The target was a bacterial DUF2442 domain-containing protein.

Target sequence: MPGIVTLAAEVTNVSMHCFWLLLGDEELAVPFAAFPWFKSATIEQLSNVERPSENHLYWPQLDMDLSIESIRKPENFPLISRAVDG

Starting nanobody (VHH) binder, numbered sequentially along the chain: QVQLQESGGGLVQPGGSLRLSCAASGFTFSNKIMYWVRQAPEKGLEWVSTINWFGDITYYKDSVKGRFTVSRDNAKNTLYLQMNSLKPEDAAQYYCAKGSYTYGYNPYDEDEPYYRGQGTQVTVSS

Predicted structure:
Amino acid sequence: MPGIVTLAAEVTNVSMHCFWLLLGDEELAVPFAAFPWFKSATIEQLSNVERPSENHLYWPQLDMDLSIESIRKPENFPLISRAVDG
Amino acid sequence: QVQLQESGGGLVQPGGSLRLSCAASGFTFSNKIMYWVRQAPEKGLEWVSTINWFGDITYYKDSVKGRFTVSRDNAKNTLYLQMNSLKPEDAAQYYCAKGSYTYGYNPYDEDEPYYRGQGTQVTVSS
């Protein structure tokens, strides 16, 4: 969007087990086992991601709010699904 | 826009039970972490319980463990709190709440903005 400076966030790769986010100079895997709503998303839904603050992501077509820290260190978030590896 | 409407409060005797309900609309309920919080007169907001989006992981304030049970029905966009063995110290205005984002070990982050309803009053008297 011209005239609005936002924090960088981009979906870069999708596999059977996860998709990948590029957050400026950092790349993170988002496993479907821990975040299962994404597995059935269309490419348009998944790729349409916003980063309204340094630690927050939003997918408007999915109405999905995630903290980036919950992706980096899901073991520190005891409410994330039982299927989280690690 | 997020709307949360609590119901089911009332007057009970000590040892009694109530079941609170929270009807949610204006957001995708089934992918959100939900909370119960309460506020007694002249006190701050106190966290009571947290439930993940599937309802399979729950957390409770120590003083209500074993007496309160949080649950959800994602098909009905409704959150519940079953309160048993009520004590005078449980009297409060009860709110369901939706957090914007969640991080850290604390099920309730006082600095995290979130939405809550108008609440429902629970009164416990002899």
């Amino acid at each position: 969007m011209p005239g609005i400076v936002t924090l960088a966030a981009e979906v870069t790769n999708v596999s059977m087990h996860c998709f990948w986010l590029l957050l400026g100079d950092e790349e993170l895997a988002v496993p479907f086992a821990a975040f299962p709503w994404f597995k059935s998303a269309t490419i348009e839904q998944l790729s349409n991601v916003e980063r309204p603050s340094e630690n927050h992501l939003y997918w408007p077509q999915l109405d999905m709010d995630l903290s980036i820290e919950s992706i980096r260190k899901p073991e520190n978030f005891p409410l994330i699904s039982r299927a989280v590896d690690g | 826009q997020v709307q949360l409407q609590e119901s089911g409060g009332g007057l009970v005797q000590p040892g009694g039970s109530l079941r609170l309900s929270c009807a949610a609309s204006g957001f995708t309920f089934s992918n959100k972490i939900m909370y119960w919080v309460r506020q007694a007169p002249e006190k701050g907001l106190e966290w009571v319980s947290t439930i993940n989006w599937f309802g399979d992981i729950t957390y409770y304030k120590d003083s209500v463990k074993g007496r309160f049970t949080v649950s959800r029905d994602n098909a009905k966009n409704t959150l519940y709190l079953q309160m048993n063995s009520l004590k005078p110290e449980d009297a409060a205005q009860y709110y369901c709440a939706k957090g914007s984002y969640t991080y850290g070990y604390n099920p309730y982050d006082e600095d995290e903005p979130y939405y809550r309803g108008q609440g429902t009053q629970v009164t416990v008297s002899s």

All structures and outcomes described here were predicted by computation, and none was measured.

The first step combined Asn31→Met in the binder's CDR1 with Ile57→Tyr in CDR2, and the modelled interaction became weaker. Asn31 had rested against the target's Trp37 and Met64 while hydrogen bonding to the backbone of Leu62 and Asp63, and Ile57 had lain against target Leu79 and Ser81. A methionine side chain cannot supply those hydrogen bonds, which may have contributed. The variant could not be placed reliably on the target, however, and the loss could not be assigned to either substitution.

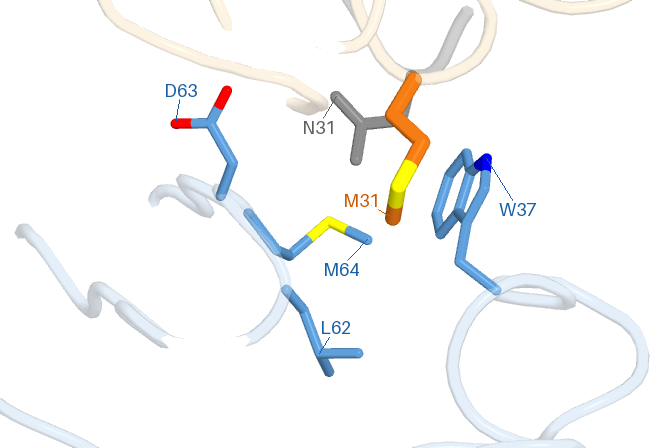
Asn31→Met, with the old side chain in gray, the new one in orange, and target Trp37, Leu62, Asp63 and Met64 in blue. Here and below, any dashes link polar atoms that lie close in one sampled model; a bond that most other predictions lack is treated as absent in the text.

The second step, Ile33→Met in CDR1 of the starting design, gave a predicted loss. Ile33 was part of a group of binder residues, with Thr50, Asn52, Ile57 and Tyr59, gathered around target Leu79. Methionine is also hydrophobic, but it is longer and more flexible, so the compact, branched shape of isoleucine may have mattered. No dependable model of the complex emerged to check this.

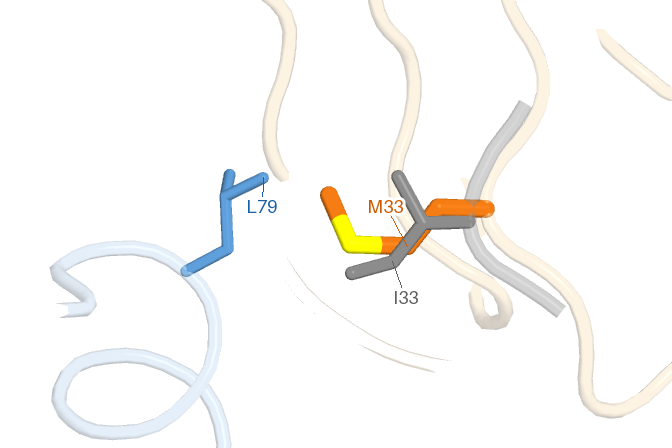
Ile33→Met beside target Leu79.

With Lys32→Asn in CDR1 and Trp53→Gln in CDR2, the nanobody was predicted to bind more weakly than the starting design. Lys32 had formed a salt bridge with target Asp63 and a hydrogen bond to its backbone, while Trp53 had lain against target Trp37 and Ile80. The pair thus removed both a complementary charge and a broad nonpolar surface. Either could explain the loss, and the variant's position on the target was uncertain.

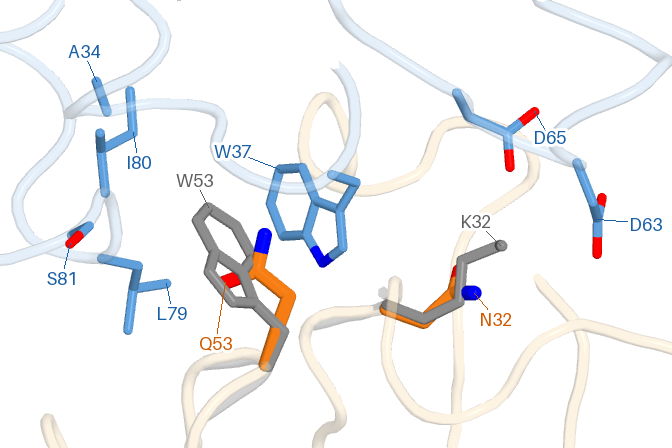
Trp53→Gln and Lys32→Asn, with the variant overlaid on the earlier design's pose, near target Trp37, Asp63, Asp65 and Ile80.

Asn31→Trp, made alone in the fourth step, weakened the modelled interaction. No binding arrangement could be trusted for this variant, but the original contacts suggested a reason. The small amide of asparagine could approach the target backbone at Leu62 and Asp63 while fitting against Trp37 and Met64, and a bulky indole probably could not do both. The starting design remained the best design so far.

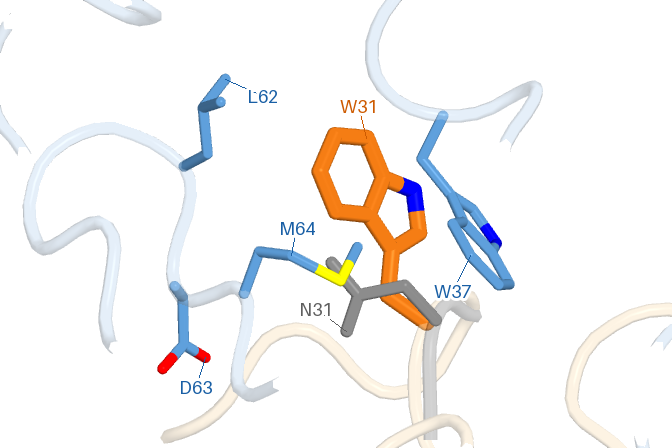
Asn31→Trp among target Trp37, Leu62, Asp63 and Met64.

The fifth step, Ser100→Asn in CDR3, produced a predicted gain. Both serine and asparagine only grazed target Asp65, so direct contacts did not explain the result. An effect on the conformation of the loop was possible but was not demonstrated. Asn100 was carried forward in the best design so far.

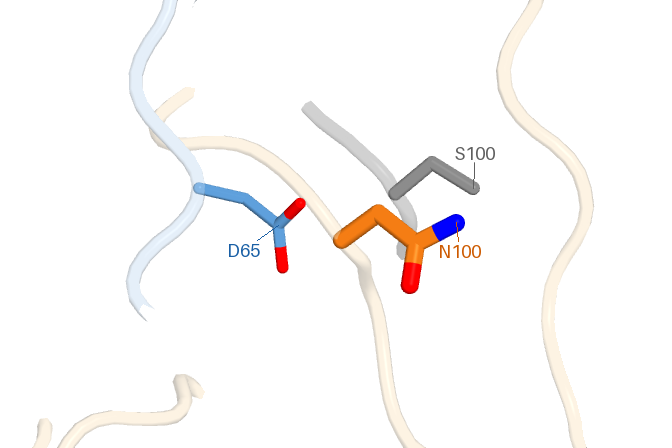
Ser100→Asn near target Asp65.

Pairing Thr50→Ile in CDR2 with Tyr101→Arg in CDR3 led to weaker predicted binding. Isoleucine met target Leu79 as threonine had. Tyr101 had rested on target His56 and Asp65, whereas arginine stayed against His56 and hydrogen bonded to it but gave up Asp65, forming no salt bridge despite its opposite charge. The lost contact may have outweighed the new bond, although a cost from Ile50 could not be excluded. Neither substitution was kept.

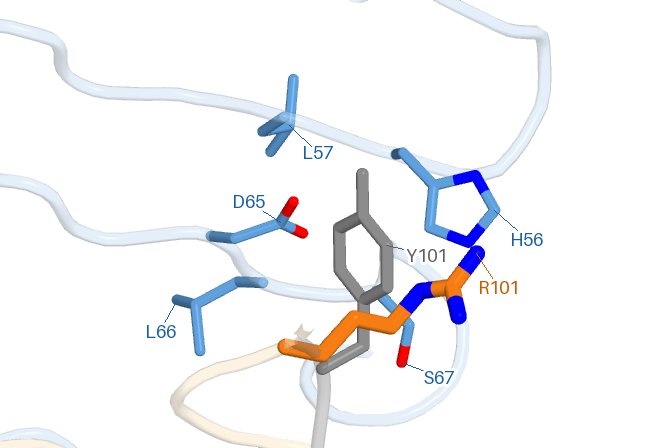
Tyr101→Arg with target His56, Asp65 and Ser67.

In the seventh step, Tyr105→Asp in CDR3 brought a predicted loss and was set aside. The tyrosine had only brushed target Pro78 and Leu79, and the aspartate made no consistent contact. Binder Tyr103 gained contacts with target Leu66 and Ile80, which suggested that the loop had shifted. These additions evidently did not compensate, and the contacts alone left the cause of the loss unclear.

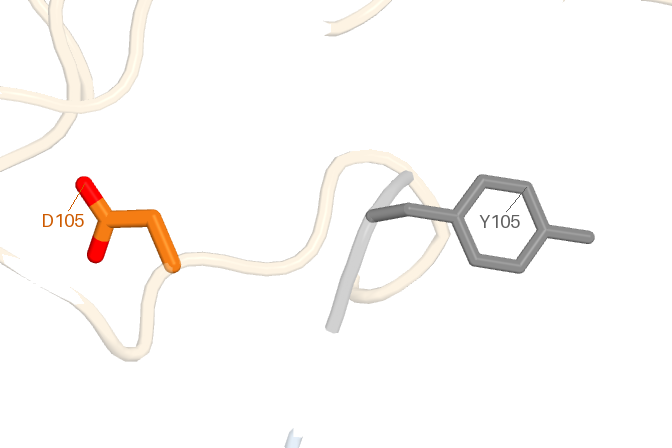
Tyr105→Asp, with the old binder overlaid on the new pose and no target residue close enough to be drawn.

When Asn31→Trp was combined with Trp53→Leu, the modelled interaction became much weaker. Both original residues had touched target Trp37, with Asn31 also bonding to the target backbone and Trp53 reaching target Ile80. Altering them together probably disturbed the fit around Trp37 from both CDR1 and CDR2. The complex could not be modelled with confidence, and the share due to leucine was unknown.

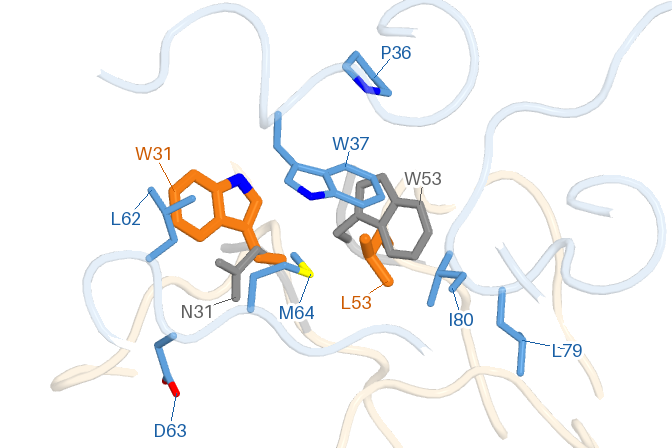
Asn31→Trp and Trp53→Leu around target Trp37, Asp63, Met64 and Ile80.

The ninth step joined Lys32→Arg to Thr50→Ile and resulted in a large predicted loss. Arginine preserved the positive charge that had paired with target Asp63, but its broad guanidinium group has a different reach and hydrogen-bonding geometry from the amine of lysine. Isoleucine, meanwhile, removed a hydroxyl and added bulk beside target Leu79. With no reliable placement of the variant and neither substitution tested alone, the cause remained unresolved.

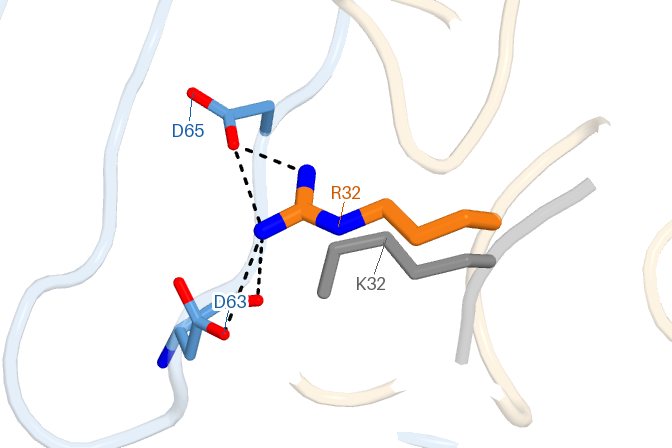
Lys32→Arg near target Asp63 and Asp65.

A variant carrying Asn31→Tyr and Thr50→Arg was predicted to bind far more weakly. Tyrosine put a large ring where a small amide had bonded to the target backbone, and arginine brought a long, charged side chain to the site that met hydrophobic target Leu79. Both were plausible mismatches, though the model settled on no convincing complex. The result agreed with the earlier losses on enlarging binder position 31.

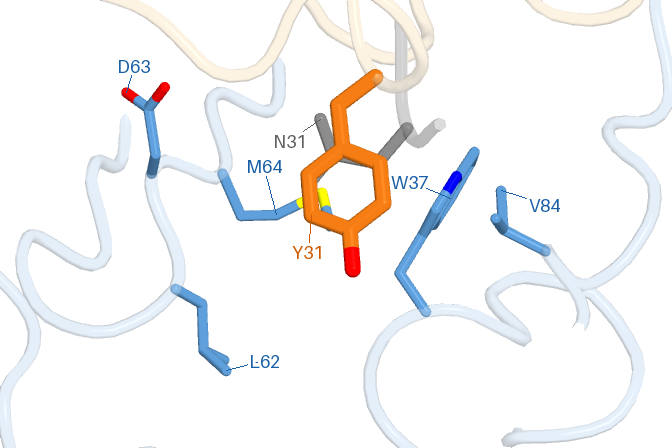
Asn31→Tyr with target Trp37, Leu62, Asp63, Met64 and Val84.

In the eleventh step, Trp53→Gln on its own greatly weakened the modelled interaction. The binding arrangement again became uncertain, and here the loss could be attributed to a single substitution. A flexible, polar amide was probably a poor replacement for a rigid, largely nonpolar ring against target Trp37 and Ile80.

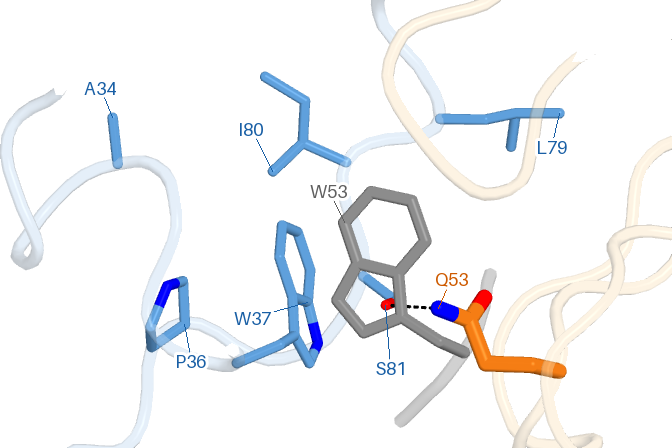
Trp53→Gln beside target Pro36, Trp37, Leu79 and Ile80.

Phe27→Arg, at the start of CDR1, caused a large predicted loss. Phe27 had made only glancing contact with target Asp63, so its direct contribution did not account for the effect, and the variant had no well-defined place on the target. Phenylalanine at this position often tucks into the body of an antibody domain and supports CDR1. Arginine may therefore have unsettled the loop that presented binder Thr28, Asn31 and Lys32 to Asp63.

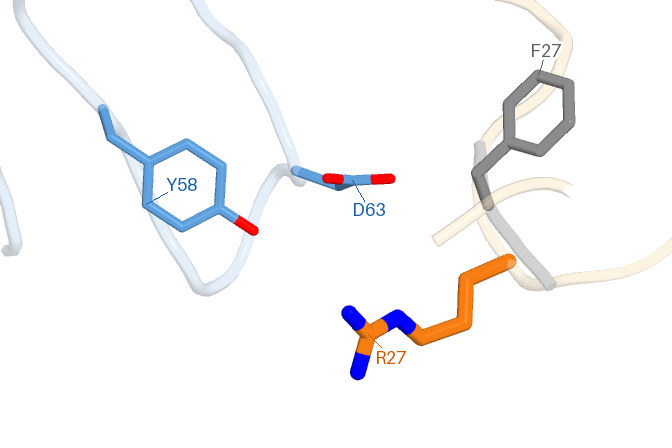
Phe27→Arg, with the variant overlaid on the earlier design's pose, near target Tyr58 and Asp63.

After Tyr101→Thr, the thirteenth step, predicted binding was much weaker. The short threonine scarcely reached target His56 and Asp65, against which the aromatic ring had lain. Nearby, binder Tyr103 left target Ser67 and met Phe35, Leu66 and Ile80 instead. In this background, position 101 appeared to need enough length to cover the target's strand surface. The best design so far still differed from the start only by Asn100.

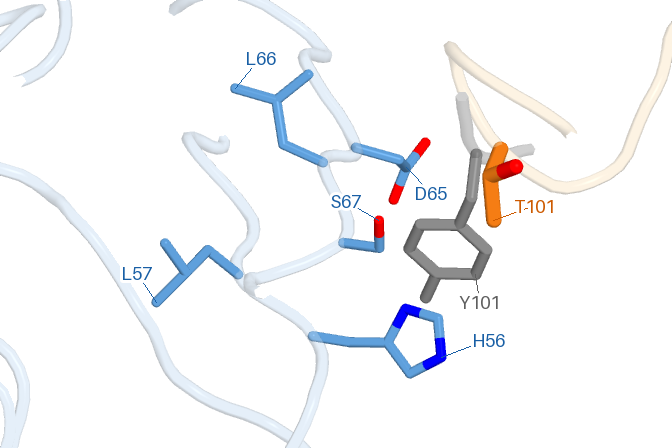
Tyr101→Thr with target His56, Asp65, Leu66 and Ser67.

The fourteenth step combined Trp53→Pro in CDR2 with Thr102→Asn in CDR3, and the modelled interaction became stronger. Proline retained the contact with target Trp37 but not that with Ile80, and the neighbouring binder Phe54 gained a contact with target Arg82. Thr102 had hydrogen bonded to target Ser67 and Ser70, whereas Asn102 made a backbone hydrogen bond with target Asp65, on which binder Tyr101 no longer rested.

Proline's small, rigid ring may have offered Trp37 a nonpolar surface that glutamine could not, while also constraining CDR2. The gain could equally have come from the new arrangement of CDR3, since neither substitution was isolated. Both were carried forward.

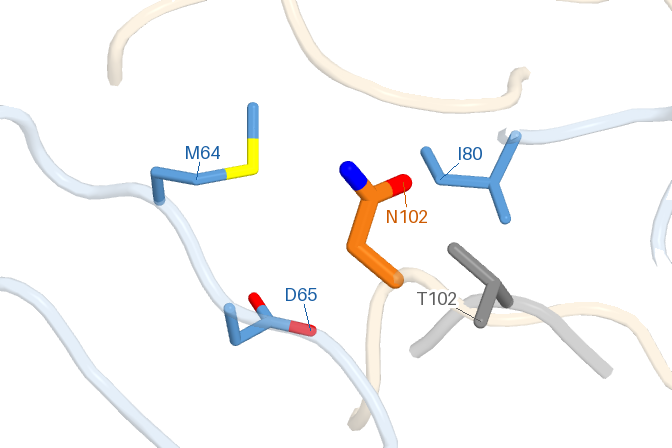
Thr102→Asn, with the old binder overlaid on the new pose, near target Met64, Asp65 and Ile80.

With Asn100→Val in CDR3, the nanobody was predicted to bind more tightly. Neither residue held a persistent contact with the target in this background, so the interface offered no direct explanation. Valine, being branched close to the backbone, may have restricted the loop or fitted better within the binder. This variant became the best design so far.

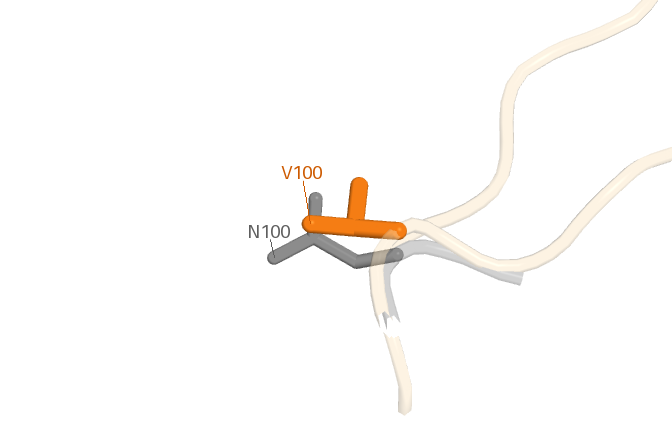
Asn100→Val, with no target residue close enough to be drawn.

The sixteenth step applied Tyr105→Asp to this design and left predicted binding essentially unchanged. Tyr105 now lay against target Phe77, and aspartate maintained that contact, which suggested that an aromatic ring was not required there. The same substitution had been a loss in the seventh step, so its effect depended on the rest of the binder. Tyr105 was retained.

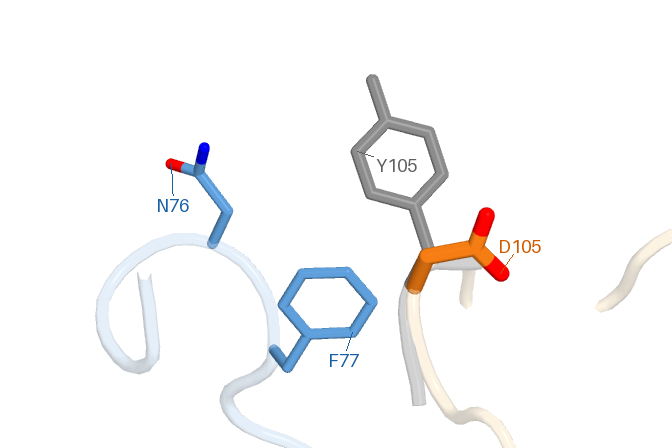
Tyr105→Asp beside target Asn76 and Phe77.

Tyr101→Arg, this time made alone, gave neither a clear predicted gain nor a loss. Tyrosine had contacted target His56, while arginine found no stable partner. Other binder residues may have made up the difference, as Tyr103 came against target Asp65 and Tyr105 hydrogen bonded to His56 and touched Ser67. Having already lost its Asp65 contact, Tyr101 may also have mattered less than before. It stayed in the best design so far.

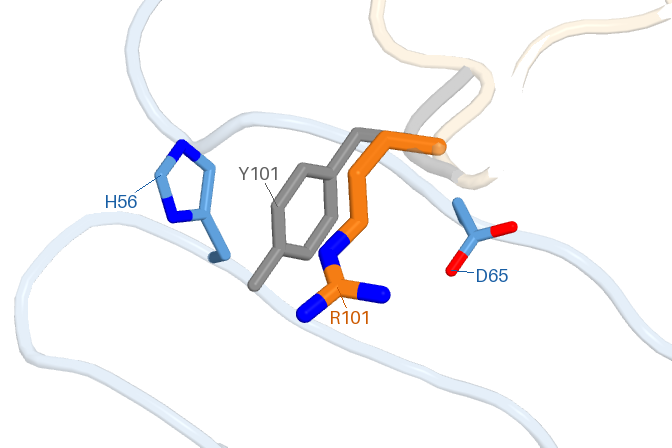
Tyr101→Arg near target His56 and Asp65.

In the eighteenth step, Pro107→Glu in CDR3 weakened the modelled interaction and was not kept. Proline had lightly touched target Leu79, and glutamate made no lasting contact. Binder Ile57 regained a contact with Leu79, but Tyr105 lost its hold on target Phe77. Because proline restricts the backbone, its role may have been to shape CDR3 so that neighbouring residues met the target.

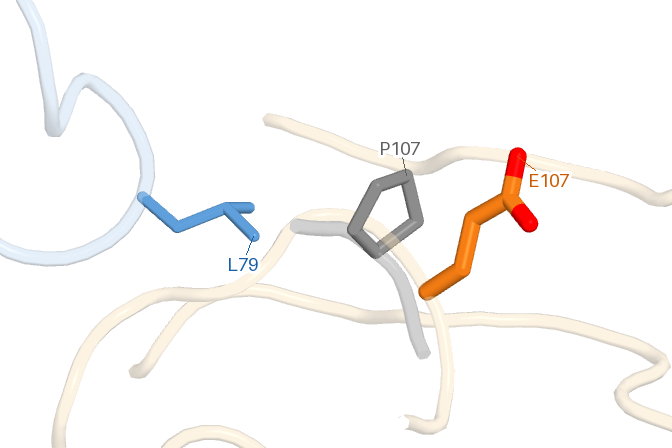
Pro107→Glu near target Leu79.

Ser30→Thr in CDR1 together with Phe54→Val in CDR2 produced a large predicted loss. Position 30 only skimmed target Trp37 with either side chain. Phe54 had spanned target Pro36, Trp37 and Arg82, whereas the smaller valine reached only Arg82. Uncovering the hydrophobic patch at Pro36 and Trp37 was the likelier cause, although the two substitutions were not separated.

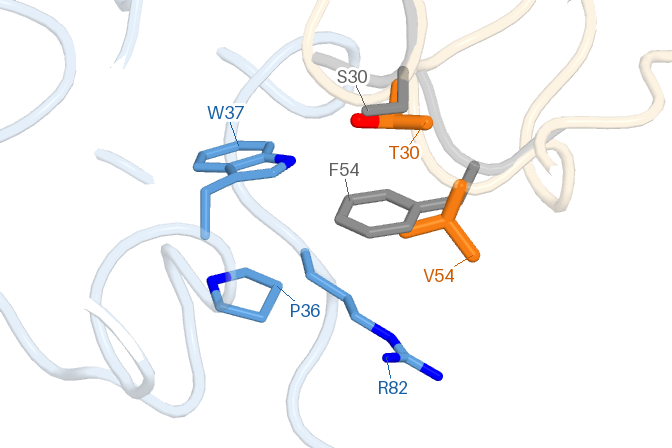
Phe54→Val and Ser30→Thr with target Pro36, Trp37 and Arg82.

The best design overall came from the fifteenth step and differed from the start by Trp53→Pro, Ser100→Val and Thr102→Asn. It was predicted to bind far more tightly than the starting design, and its interface was modelled with confidence.

Final sequence: QVQLQESGGGLVQPGGSLRLSCAASGFTFSNKIMYWVRQAPEKGLEWVSTINPFGDITYYKDSVKGRFTVSRDNAKNTLYLQMNSLKPEDAAQYYCAKGVYNYGYNPYDEDEPYYRGQGTQVTVSS

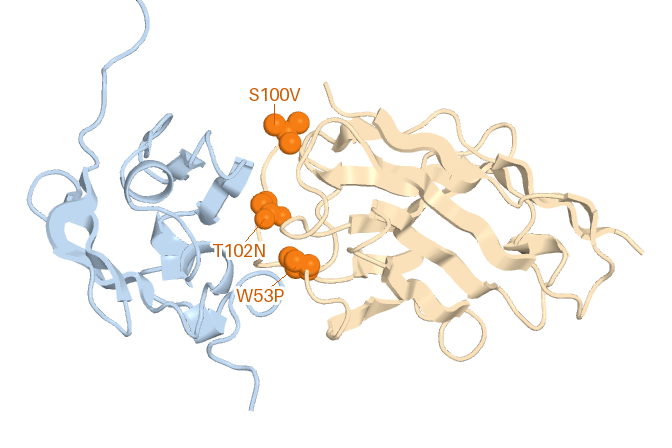
The whole final complex, with the target in pale blue, the binder in pale orange and the side chains that differ from the start as orange spheres.

Taken together, the predictions favored a binder that met target Asp63 with closely fitted polar groups from CDR1: Thr28 for hydrogen bonds, Lys32 for a salt bridge, and the small amide of Asn31 for the target backbone. At the helical patch of target Pro36 and Trp37, they favored nonpolar rings, supplied by binder Pro53 and Phe54, with binder Asp56 forming a salt bridge to target Arg82 alongside. Target Leu79 was held by binder Ile33, Thr50, Asn52 and Tyr59. In CDR3, Tyr101, Tyr103 and Tyr105 met target His56, Ser67 and Phe77, respectively, although the final design tolerated arginine at 101 or aspartate at 105. The preferred loop also carried Val100 and Asn102, the latter tested only together with Pro53.

The predictions argued against a larger residue at binder position 31, methionine at 33, glutamine at 53 and, in the background tested, a short side chain at 101. Variants that replaced Lys32, enlarged Thr50 or shrank Phe54 also fared worse, though always with a second substitution present. Finally, the predictions favored keeping Phe27 and Pro107 over the charged replacements tried, probably because these residues supported the loops that carried the interface.